Designing a minibinder for a Nitrososphaera flavodoxin-like protein

The target is a flavodoxin-like domain-containing protein from Nitrososphaera.

Target sequence: MKAIVLFDTLFGNTEKIAHSVTKGLQKAGVEAECVNIRAANVEKLHEYDLLALGAPTQYFTASKSMKDFLDRMVELDLKGRCSFAFDTKLDSFMAGSGAKFIEKRLRESGLDIIRKRGSALVIGQKQKEAKKDTLSNATGKVVLKEGMENQFEAIGEELGELLQTSKRKVVGV

Starting binder sequence: GLEDFTMEEIVEMGEEASEKGDEEKLKKLMLELAKRVSPSIYEVIKKYVKEQVSARDIYNALMDLIQNQ

Backbone model:
């Protein structure tokens, strides 16, 4: 069983979550890789039984780079492979969800969503006084809330168990 | 009008509008979200919309204002 965890990242938070998912998959006995979409070989995605995709939530939705990557994936006919979507987002329901967009696109491309999408919560780093313009502050750095890496490692382990159990049931032996 | 939709529905409309690049719809949706959060946030967002601030910058400002409430 092989898995690839593909991520886009702005501040490194989504990368940390992608590594946590990868670690959880490996704990469940799945051969798993963690790859930035900018370095990914899209022509080799068919070699994996599970594709997990993650991006930061920006502007209600997934990052542009992840959207462009998903468009390229449509051309590869990955139908029936297992998949999972995740994002990093502010702890506000009003922020939207990039994972929701990713999950929708994976489903539309015929991939099997083996677990409901996940969101790792981020918080803004306060800037004391140098920027009083709200627009400048709003583009500042965000960091993961405590516990998100551990939570997504557990999700990765769950994904590995689901992947192995699903394949066993389909084979019937 | 937007007043007939839940906040969840408005956020979903925002996801769709962002997919389509519909900047004017995004500004309207964010103005409604701001209105439901507080009068002070509403006035800030209304000012940015009038000043032709980009929808992306308005989004970032709105999220920062909500987080700091």
């Amino acid at each position: 069983m092989k898995a690839i965890v593909l991520f886009d990242t702005l501040f490194g938070n989504t990368e940390k979550i992608a590594h946590s998912v990868t670690k959880g998959l490996q704990k469940a006995g799945v051969e798993a890789e963690c790859v930035n979409i900018r370095a990914a070989n899209v022509e080799k995605l068919h070699e994996y039984d599970l594709l997990a995709l993650g991006a930061p939530t920006q502007y209600f939705t997934a990052s542009k780079s992840m959207k462009d990557f998903l468009d390229r994936m449509v051309e590869l006919d990955l139908k029936g492979r297992c998949s999972f979507a995740f994002d990093t987002k502010l702890d506000s329901f009003m922020a939207g969800s990039g994972a929701k967009f990713i999950e929708k696109r994976l489903r539309e491309s015929g991939l099997d969503i083996i677990r409901k999408r996940g969101s790792a919560l981020v918080i803004g780093q306060k800037q004391k006084e140098a920027k009083k313009d709200t627009l400048s502050n709003a583009t500042g750095k965000v960091v993961l809330k405590e516990g998100m890496e551990n939570q997504f490692e557990a999700i990765g382990e769950e994904l590995g168990e689901l992947l192995q159990t699903s394949k066993r049931k389909v084979v019937g032996v | 009008g937007l007043e007939d939709f839940t906040m969840e529905e408005i956020v979903e409309m925002g996801e769709e509008a962002s997919e389509k690049g519909d900047e004017e719809k995004l500004k309207k949706l964010m103005l409604e979200l701001a209105k439901r959060v507080s009068p002070s946030i509403y006035e800030v967002i209304k000012k940015y919309v009038k000043e032709q601030v980009s929808a992306r910058d308005i989004y970032n400002a709105l999220m920062d204002l909500i987080q700091n409430q």

Every structure and binding outcome described here is computed rather than measured.

Problem: In the first step, with the starting binder as the template, is the mutation L33W a predicted upgrade?

Solution: No, a downgrade. In the binder's second helix, Trp33 touches the same target residues as Leu33, Phe60 and Met94. Binder Ser18 gains contact with Phe60, but binder Val37 and Met63 both lose Met94, suggesting that the bulky indole displaces useful neighbours. The template keeps Leu33.

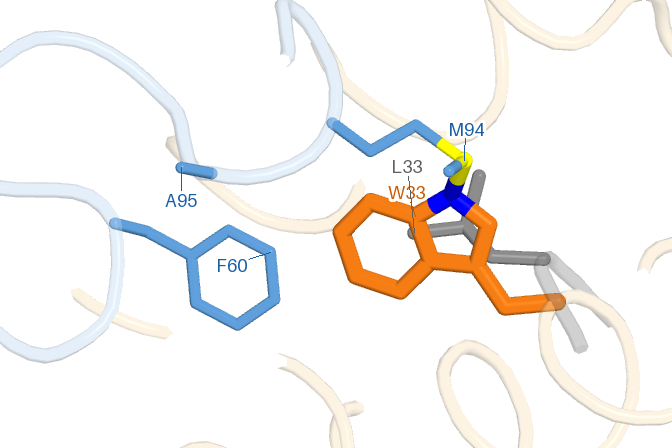
L33W beside target Phe60, Met94 and Ala95, with the old side chain gray, the new one orange and target residues blue. The close-ups each come from a single predicted structure, whose polar contacts are dashed; a bond that most other predictions lack is treated as absent in the text.

Problem: Does L26W/D64P make the design a weaker binder in the model?

Solution: Yes, far weaker, and its placement on the target is too uncertain to read contacts from. In the template, second-helix Leu26 rests against target Tyr59 and Phe60, and fourth-helix Asp64 against target Ala138. Tryptophan may be too large, or proline may disrupt the helix, but the pair cannot be separated. Neither is kept.

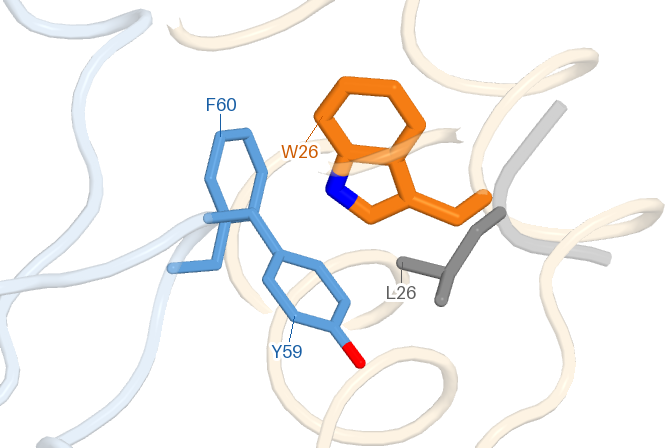
L26W with target Tyr59 and Phe60.

Problem: Does the E15R variant lose predicted affinity for the target?

Solution: No, affinity is roughly preserved. First-helix Glu15 touches target Phe60 and Gly96, hydrogen-bonds to the Ser97 backbone and forms a salt bridge with Lys100. Arg15 trades these for contact with target Thr61 and sits near the like-charged Lys104. A new hydrogen bond from binder Glu19 to Thr61 may compensate, though the contacts do not fully explain the tolerance. The template stays.

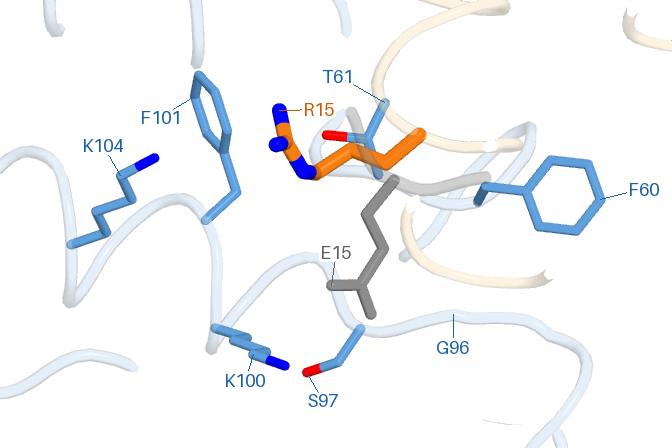
E15R with target Phe60, Thr61, Gly96, Ser97, Lys100 and Lys104.

Problem: Is D64Y an upgrade in the prediction?

Solution: Yes, an upgrade. On the binder's fourth helix, Asp64 reaches only target Ala138. Tyr64 keeps that contact, extends to target Thr134 and Asn137, and hydrogen-bonds to Asn137. A broad ring with a polar tip seems to suit this partly polar stretch of target helix. Tyr64 enters the template.

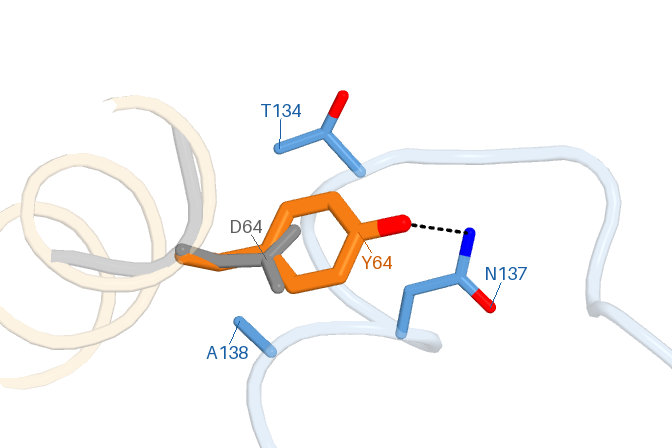
D64Y with target Thr134, Asn137 and Ala138.

Problem: Is Y59F/M63I expected to weaken binding?

Solution: Yes, greatly. Both positions are in the binder's fourth helix. Phe59 still lies against target Tyr59, Phe60 and Ala95, but lacks the hydroxyl for the hydrogen bond that binder Tyr59 makes to the Ala95 backbone. Ile63, shorter and more branched than methionine, retains target Leu90 and Ala95 but loses Met94. Either loss could be responsible, and both mutations are dropped.

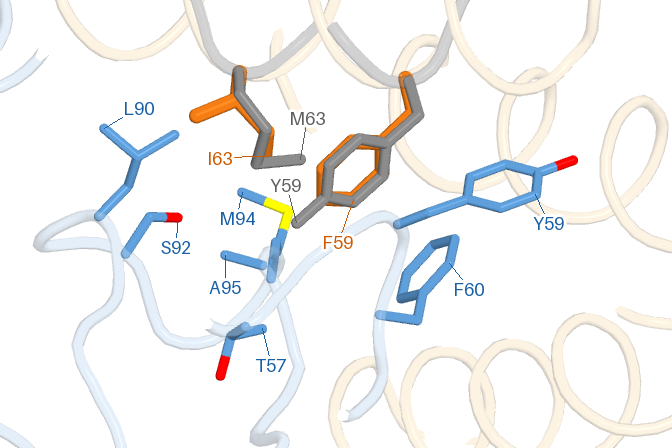
Y59F/M63I with target Tyr59, Phe60, Leu90, Met94 and Ala95.

Problem: Does the V11L/V37I variant lose modelled affinity?

Solution: Yes, affinity is lost. First-helix Leu11 adds target Phe60 to valine's contacts with Phe93 and Met94, while second-helix Ile37 keeps Met94. Nearby, binder Glu8 swaps target Phe93 for a salt bridge with Lys100, and binder Glu15 shifts from target Gly96 and the Ser97 backbone toward Thr61 and Phe101. The added bulk may unseat the first helix. Both valines stay.

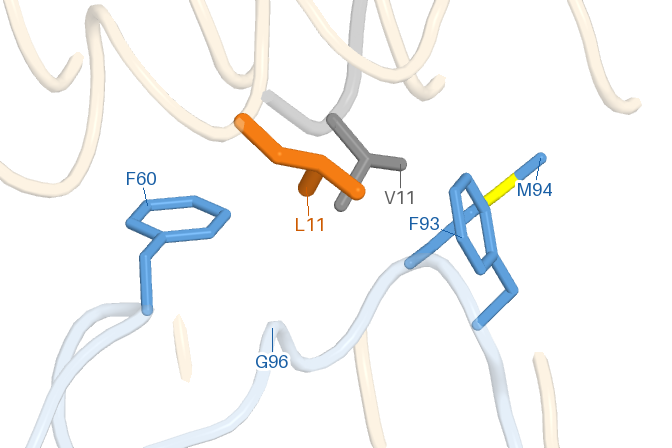
V11L with target Phe60, Phe93, Met94 and Gly96.

Problem: Is G14A a computed upgrade?

Solution: Yes, an upgrade. Gly14, in the binder's first helix, only grazes target Phe60, whereas Ala14 sets a methyl group against it. This probably fills a small gap beside the aromatic ring, and alanine also favors a helix more than glycine does. Ala14 joins the template.

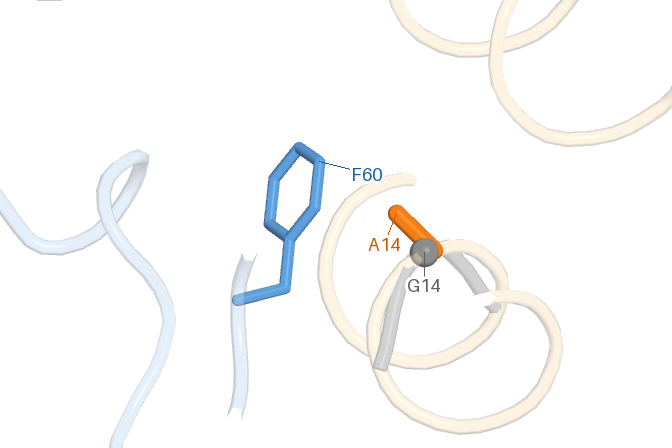
G14A with target Phe60.

Problem: Does Y48M/L65Y make for a weaker predicted binder?

Solution: Yes, weaker. Third-helix Tyr48 leans on target Leu135, and fourth-helix Leu65 on target Thr134. Neither replacement keeps a consistent contact, and Val53 in a binder loop also loses Leu135. The hold on this target helix appears to loosen, though neither mutation can be singled out. The template is unchanged.

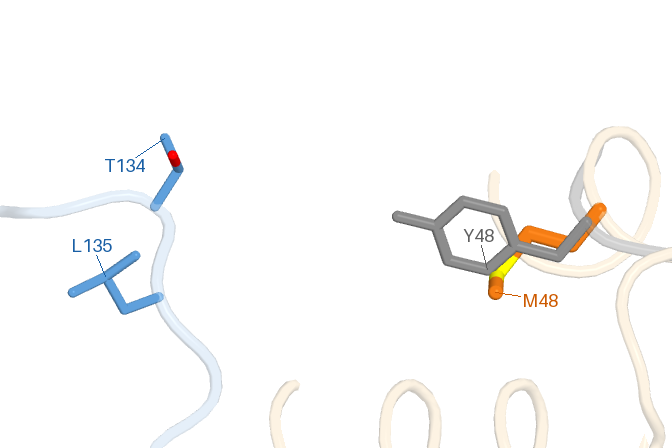
Y48M with target Thr134 and Leu135.

Problem: Does the L26V/Q67I variant lose affinity in the prediction?

Solution: No, it gains affinity. Val26 preserves leucine's contacts with target Tyr59 and Phe60. Near the end of the binder's fourth helix, Gln67 only brushes target Leu90, while Ile67 settles against it. That hydrophobic pairing is a plausible source of the gain, but the smaller Val26 may also contribute. Both enter the template.

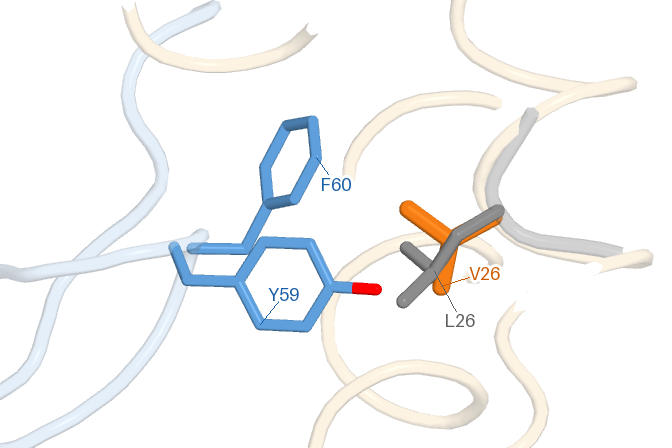
L26V with target Tyr59 and Phe60.

Problem: Is Y59M/N60P a modelled upgrade?

Solution: No, a large downgrade. Binder Met59 still touches target Tyr59, Phe60 and Ala95, but gives up the aromatic ring and the hydrogen bond to the Ala95 backbone. Next to it in the fourth helix, Pro60 hardly reaches target Ala138, just like Asn60. Binder Tyr48 gains target Thr134. This step alone cannot divide the blame, and neither mutation is kept.

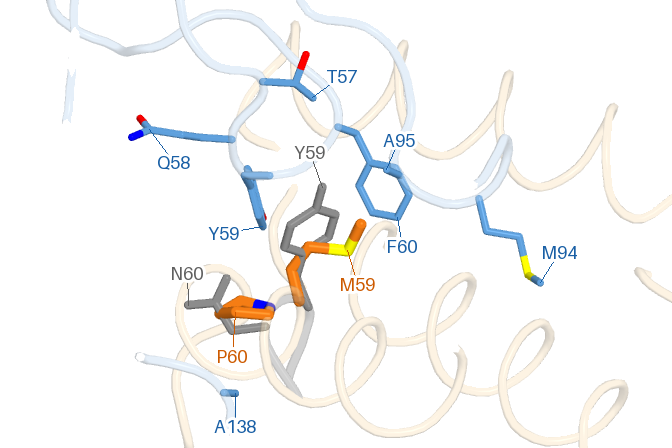
Y59M/N60P with target Tyr59, Phe60, Ala95 and Ala138.

Problem: Is E8L predicted to make the design a weaker binder?

Solution: Yes, much weaker. First-helix Leu8 touches target Phe93 as Glu8 does, so the local contact explains little. Along that helix, however, Met7 loses target Met94, while Glu15 and Ser18 lose their hydrogen bonds to the target backbone at Ser97 and Tyr59. Binder Glu23 and Tyr59 form new hydrogen bonds with target Tyr59, but apparently cannot offset the shift. Glu8 stays.

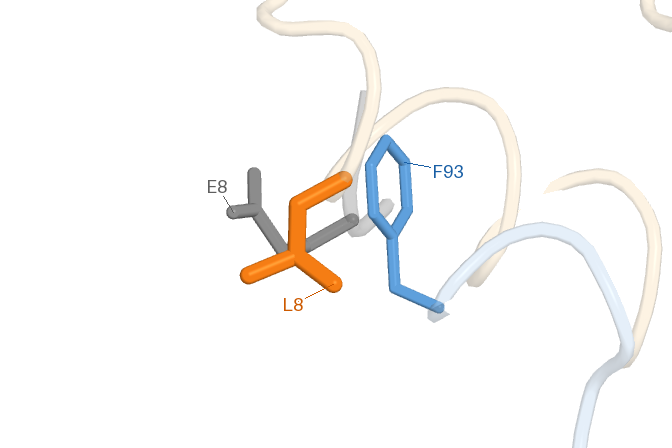
E8L with target Phe93.

Problem: Does the M63Q/L65I variant lose computed affinity?

Solution: Yes, a great deal. Binder Gln63 keeps methionine's contacts with target Leu90, Met94 and Ala95 and adds a hydrogen bond to Ser92, while binder Ile65 slips off target Thr134. Fourth-helix Leu62 and Ile66 gain contacts, but first-helix Met7, Glu8 and Glu15 lose target Met94, Phe93 and Gly96, respectively. Placing a polar amide among hydrophobic residues may be costly, though Ile65 could share the blame. The template stands.

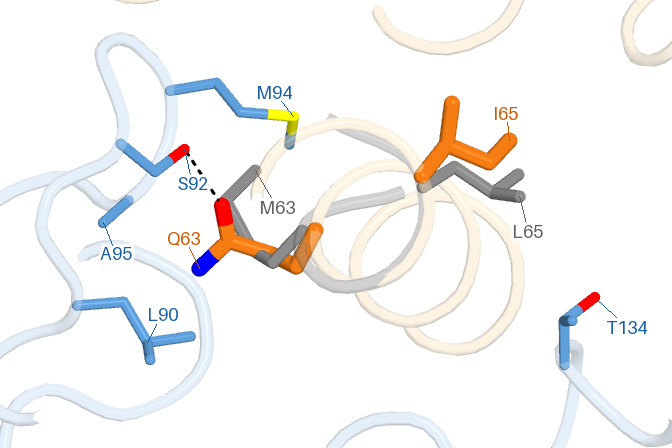
M63Q/L65I with target Leu90, Ser92, Met94, Ala95 and Thr134.

Problem: Is Y59K/M63A expected to be an upgrade?

Solution: No, a large downgrade. Binder Lys59 touches target Tyr59, Phe60 and Met94 but loses Ala95 and its hydrogen bond. Binder Ala63 retains only Met94, leaving target Leu90 and Ala95. The same first-helix contacts vanish as in the previous step. New contacts from binder Leu62 and Tyr64 seem a poor return for stripping this hydrophobic centre, and both mutations are discarded.

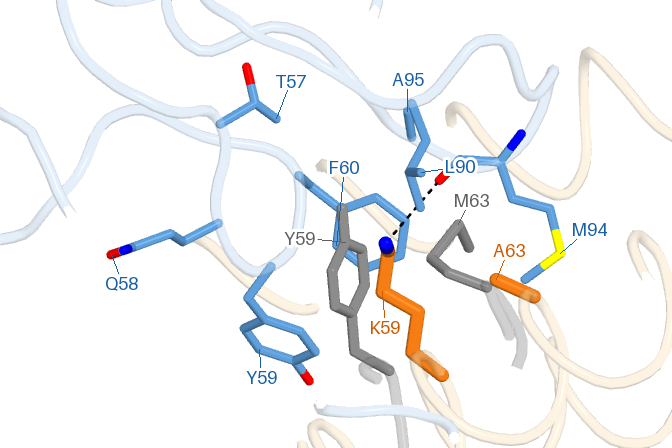
Y59K/M63A with target Tyr59, Phe60, Leu90, Met94 and Ala95.

Problem: Does N60P alone weaken predicted binding?

Solution: No, binding is about unchanged. Binder Pro60 rests against target Ala138, which Asn60 only skims. Proline is thus tolerated here despite its tendency to break helices, which points to Y59M as the main liability in Y59M/N60P. With no clear gain, the template keeps Asn60.

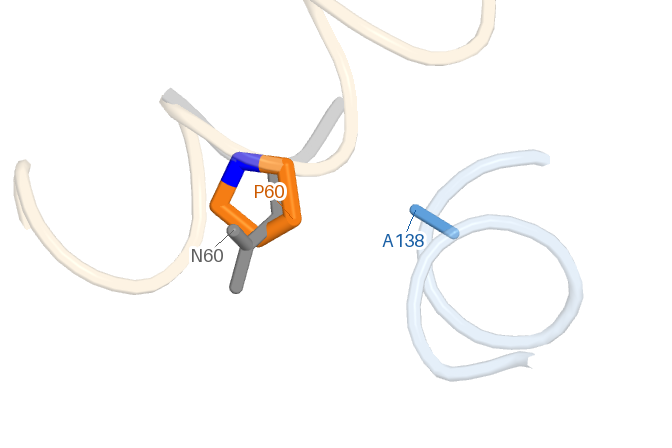
N60P with target Ala138.

Problem: Does the Y59K/L65I variant lose affinity in the model?

Solution: Yes, affinity is lost. Binder Lys59 stays against target Tyr59 and Phe60 but exchanges Ala95 for a hydrogen bond to the Met94 backbone. Binder Ile65 keeps target Thr134 this time. Binder Val11, Ser18 and Leu62 gain contacts, while Met7, Glu8 and Glu15 again lose some. The drop is smaller than when either mutation accompanies a change at position 63, suggesting that Met63 matters. Neither is adopted.

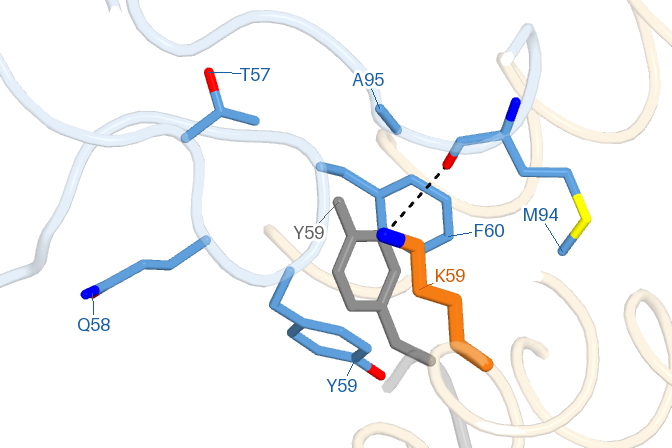
Y59K with target Tyr59, Phe60, Met94 and Ala95.

Problem: Is E15L a predicted upgrade?

Solution: No, a downgrade. Binder Leu15 touches target Phe60 and Thr61 but gives up Gly96, the Ser97 hydrogen bond and the Lys100 salt bridge. Despite added packing elsewhere, binder Ser18 loses its hydrogen bond to target Tyr59, and binder Glu19 loses target Phe101 and Lys104. Since arginine was tolerated on an earlier template, the position may need a long polar side chain more than a negative charge. Glu15 stays.

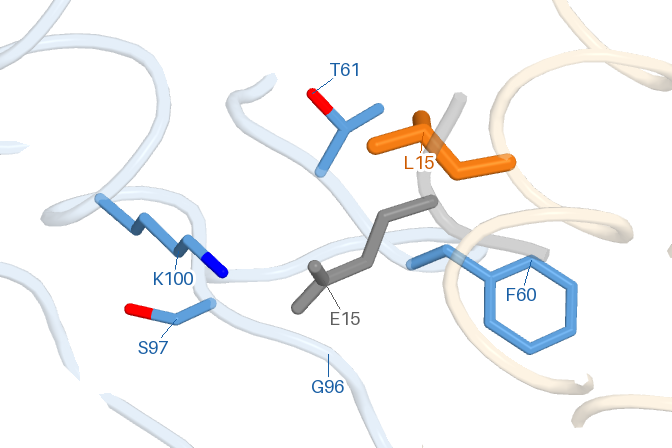
E15L with target Phe60, Thr61, Gly96, Ser97 and Lys100.

Problem: Does E12A make the design a weaker binder in the prediction?

Solution: Yes, weaker. First-helix Glu12, salt-bridged to target Lys100 in the starting design, only grazes it in the template, and Ala12 makes no lasting contact. Binder Leu33 loses target Phe60, while binder Tyr64 gains a hydrogen bond to target Asn137. These changes explain little, though lost attraction to the lysine may contribute. Glu12 is retained.

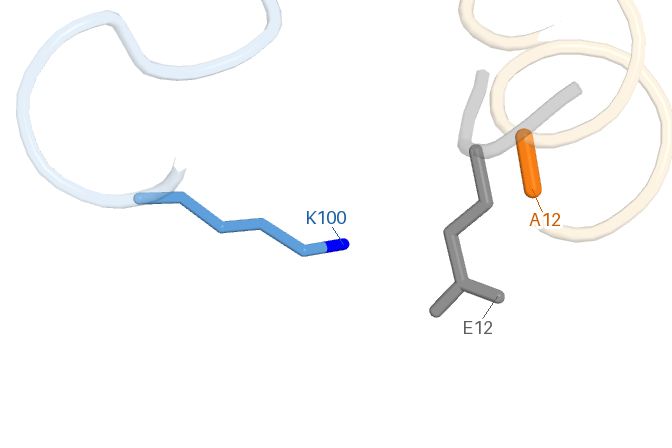
E12A with target Lys100.

The best design carries G14A/L26V/D64Y/Q67I. It is predicted to bind far better than the starting binder, with a confidently modelled interface.

Final binder sequence: GLEDFTMEEIVEMAEEASEKGDEEKVKKLMLELAKRVSPSIYEVIKKYVKEQVSARDIYNALMYLIINQ

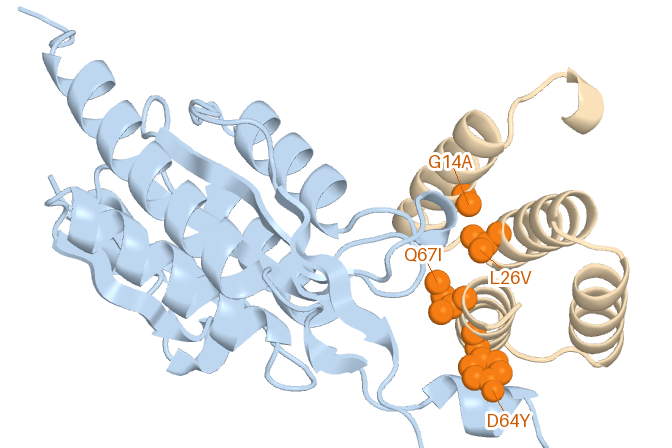
The final complex, with the target pale blue, the binder pale orange and side chains that differ from the start as orange spheres.

The predictions favor a close hydrophobic fit around target Tyr59, Phe60, Leu90, Phe93, Met94 and Ala95. At its centre, they favor binder Tyr59, an aromatic ring that also hydrogen-bonds to the target backbone, and the long, nonpolar Met63, although both were only replaced in paired mutations. Around these, they favor small or medium side chains at binder Val11, Ala14, Val26, Leu33 and Val37, with Ile67 against target Leu90.

Along the target helix from Thr134 to Ala138, the models prefer binder Tyr64, supported by Tyr48, Val53 and Leu65. On the binder's first helix, they prefer to keep the glutamates at 8, 12 and 15, near target Phe93 and Lys100, with arginine tolerated at 15. They disfavor leucine or alanine where tried in place of those glutamates, extra bulk around target Phe60 and Met94, and new contacts that come at the expense of the central packing.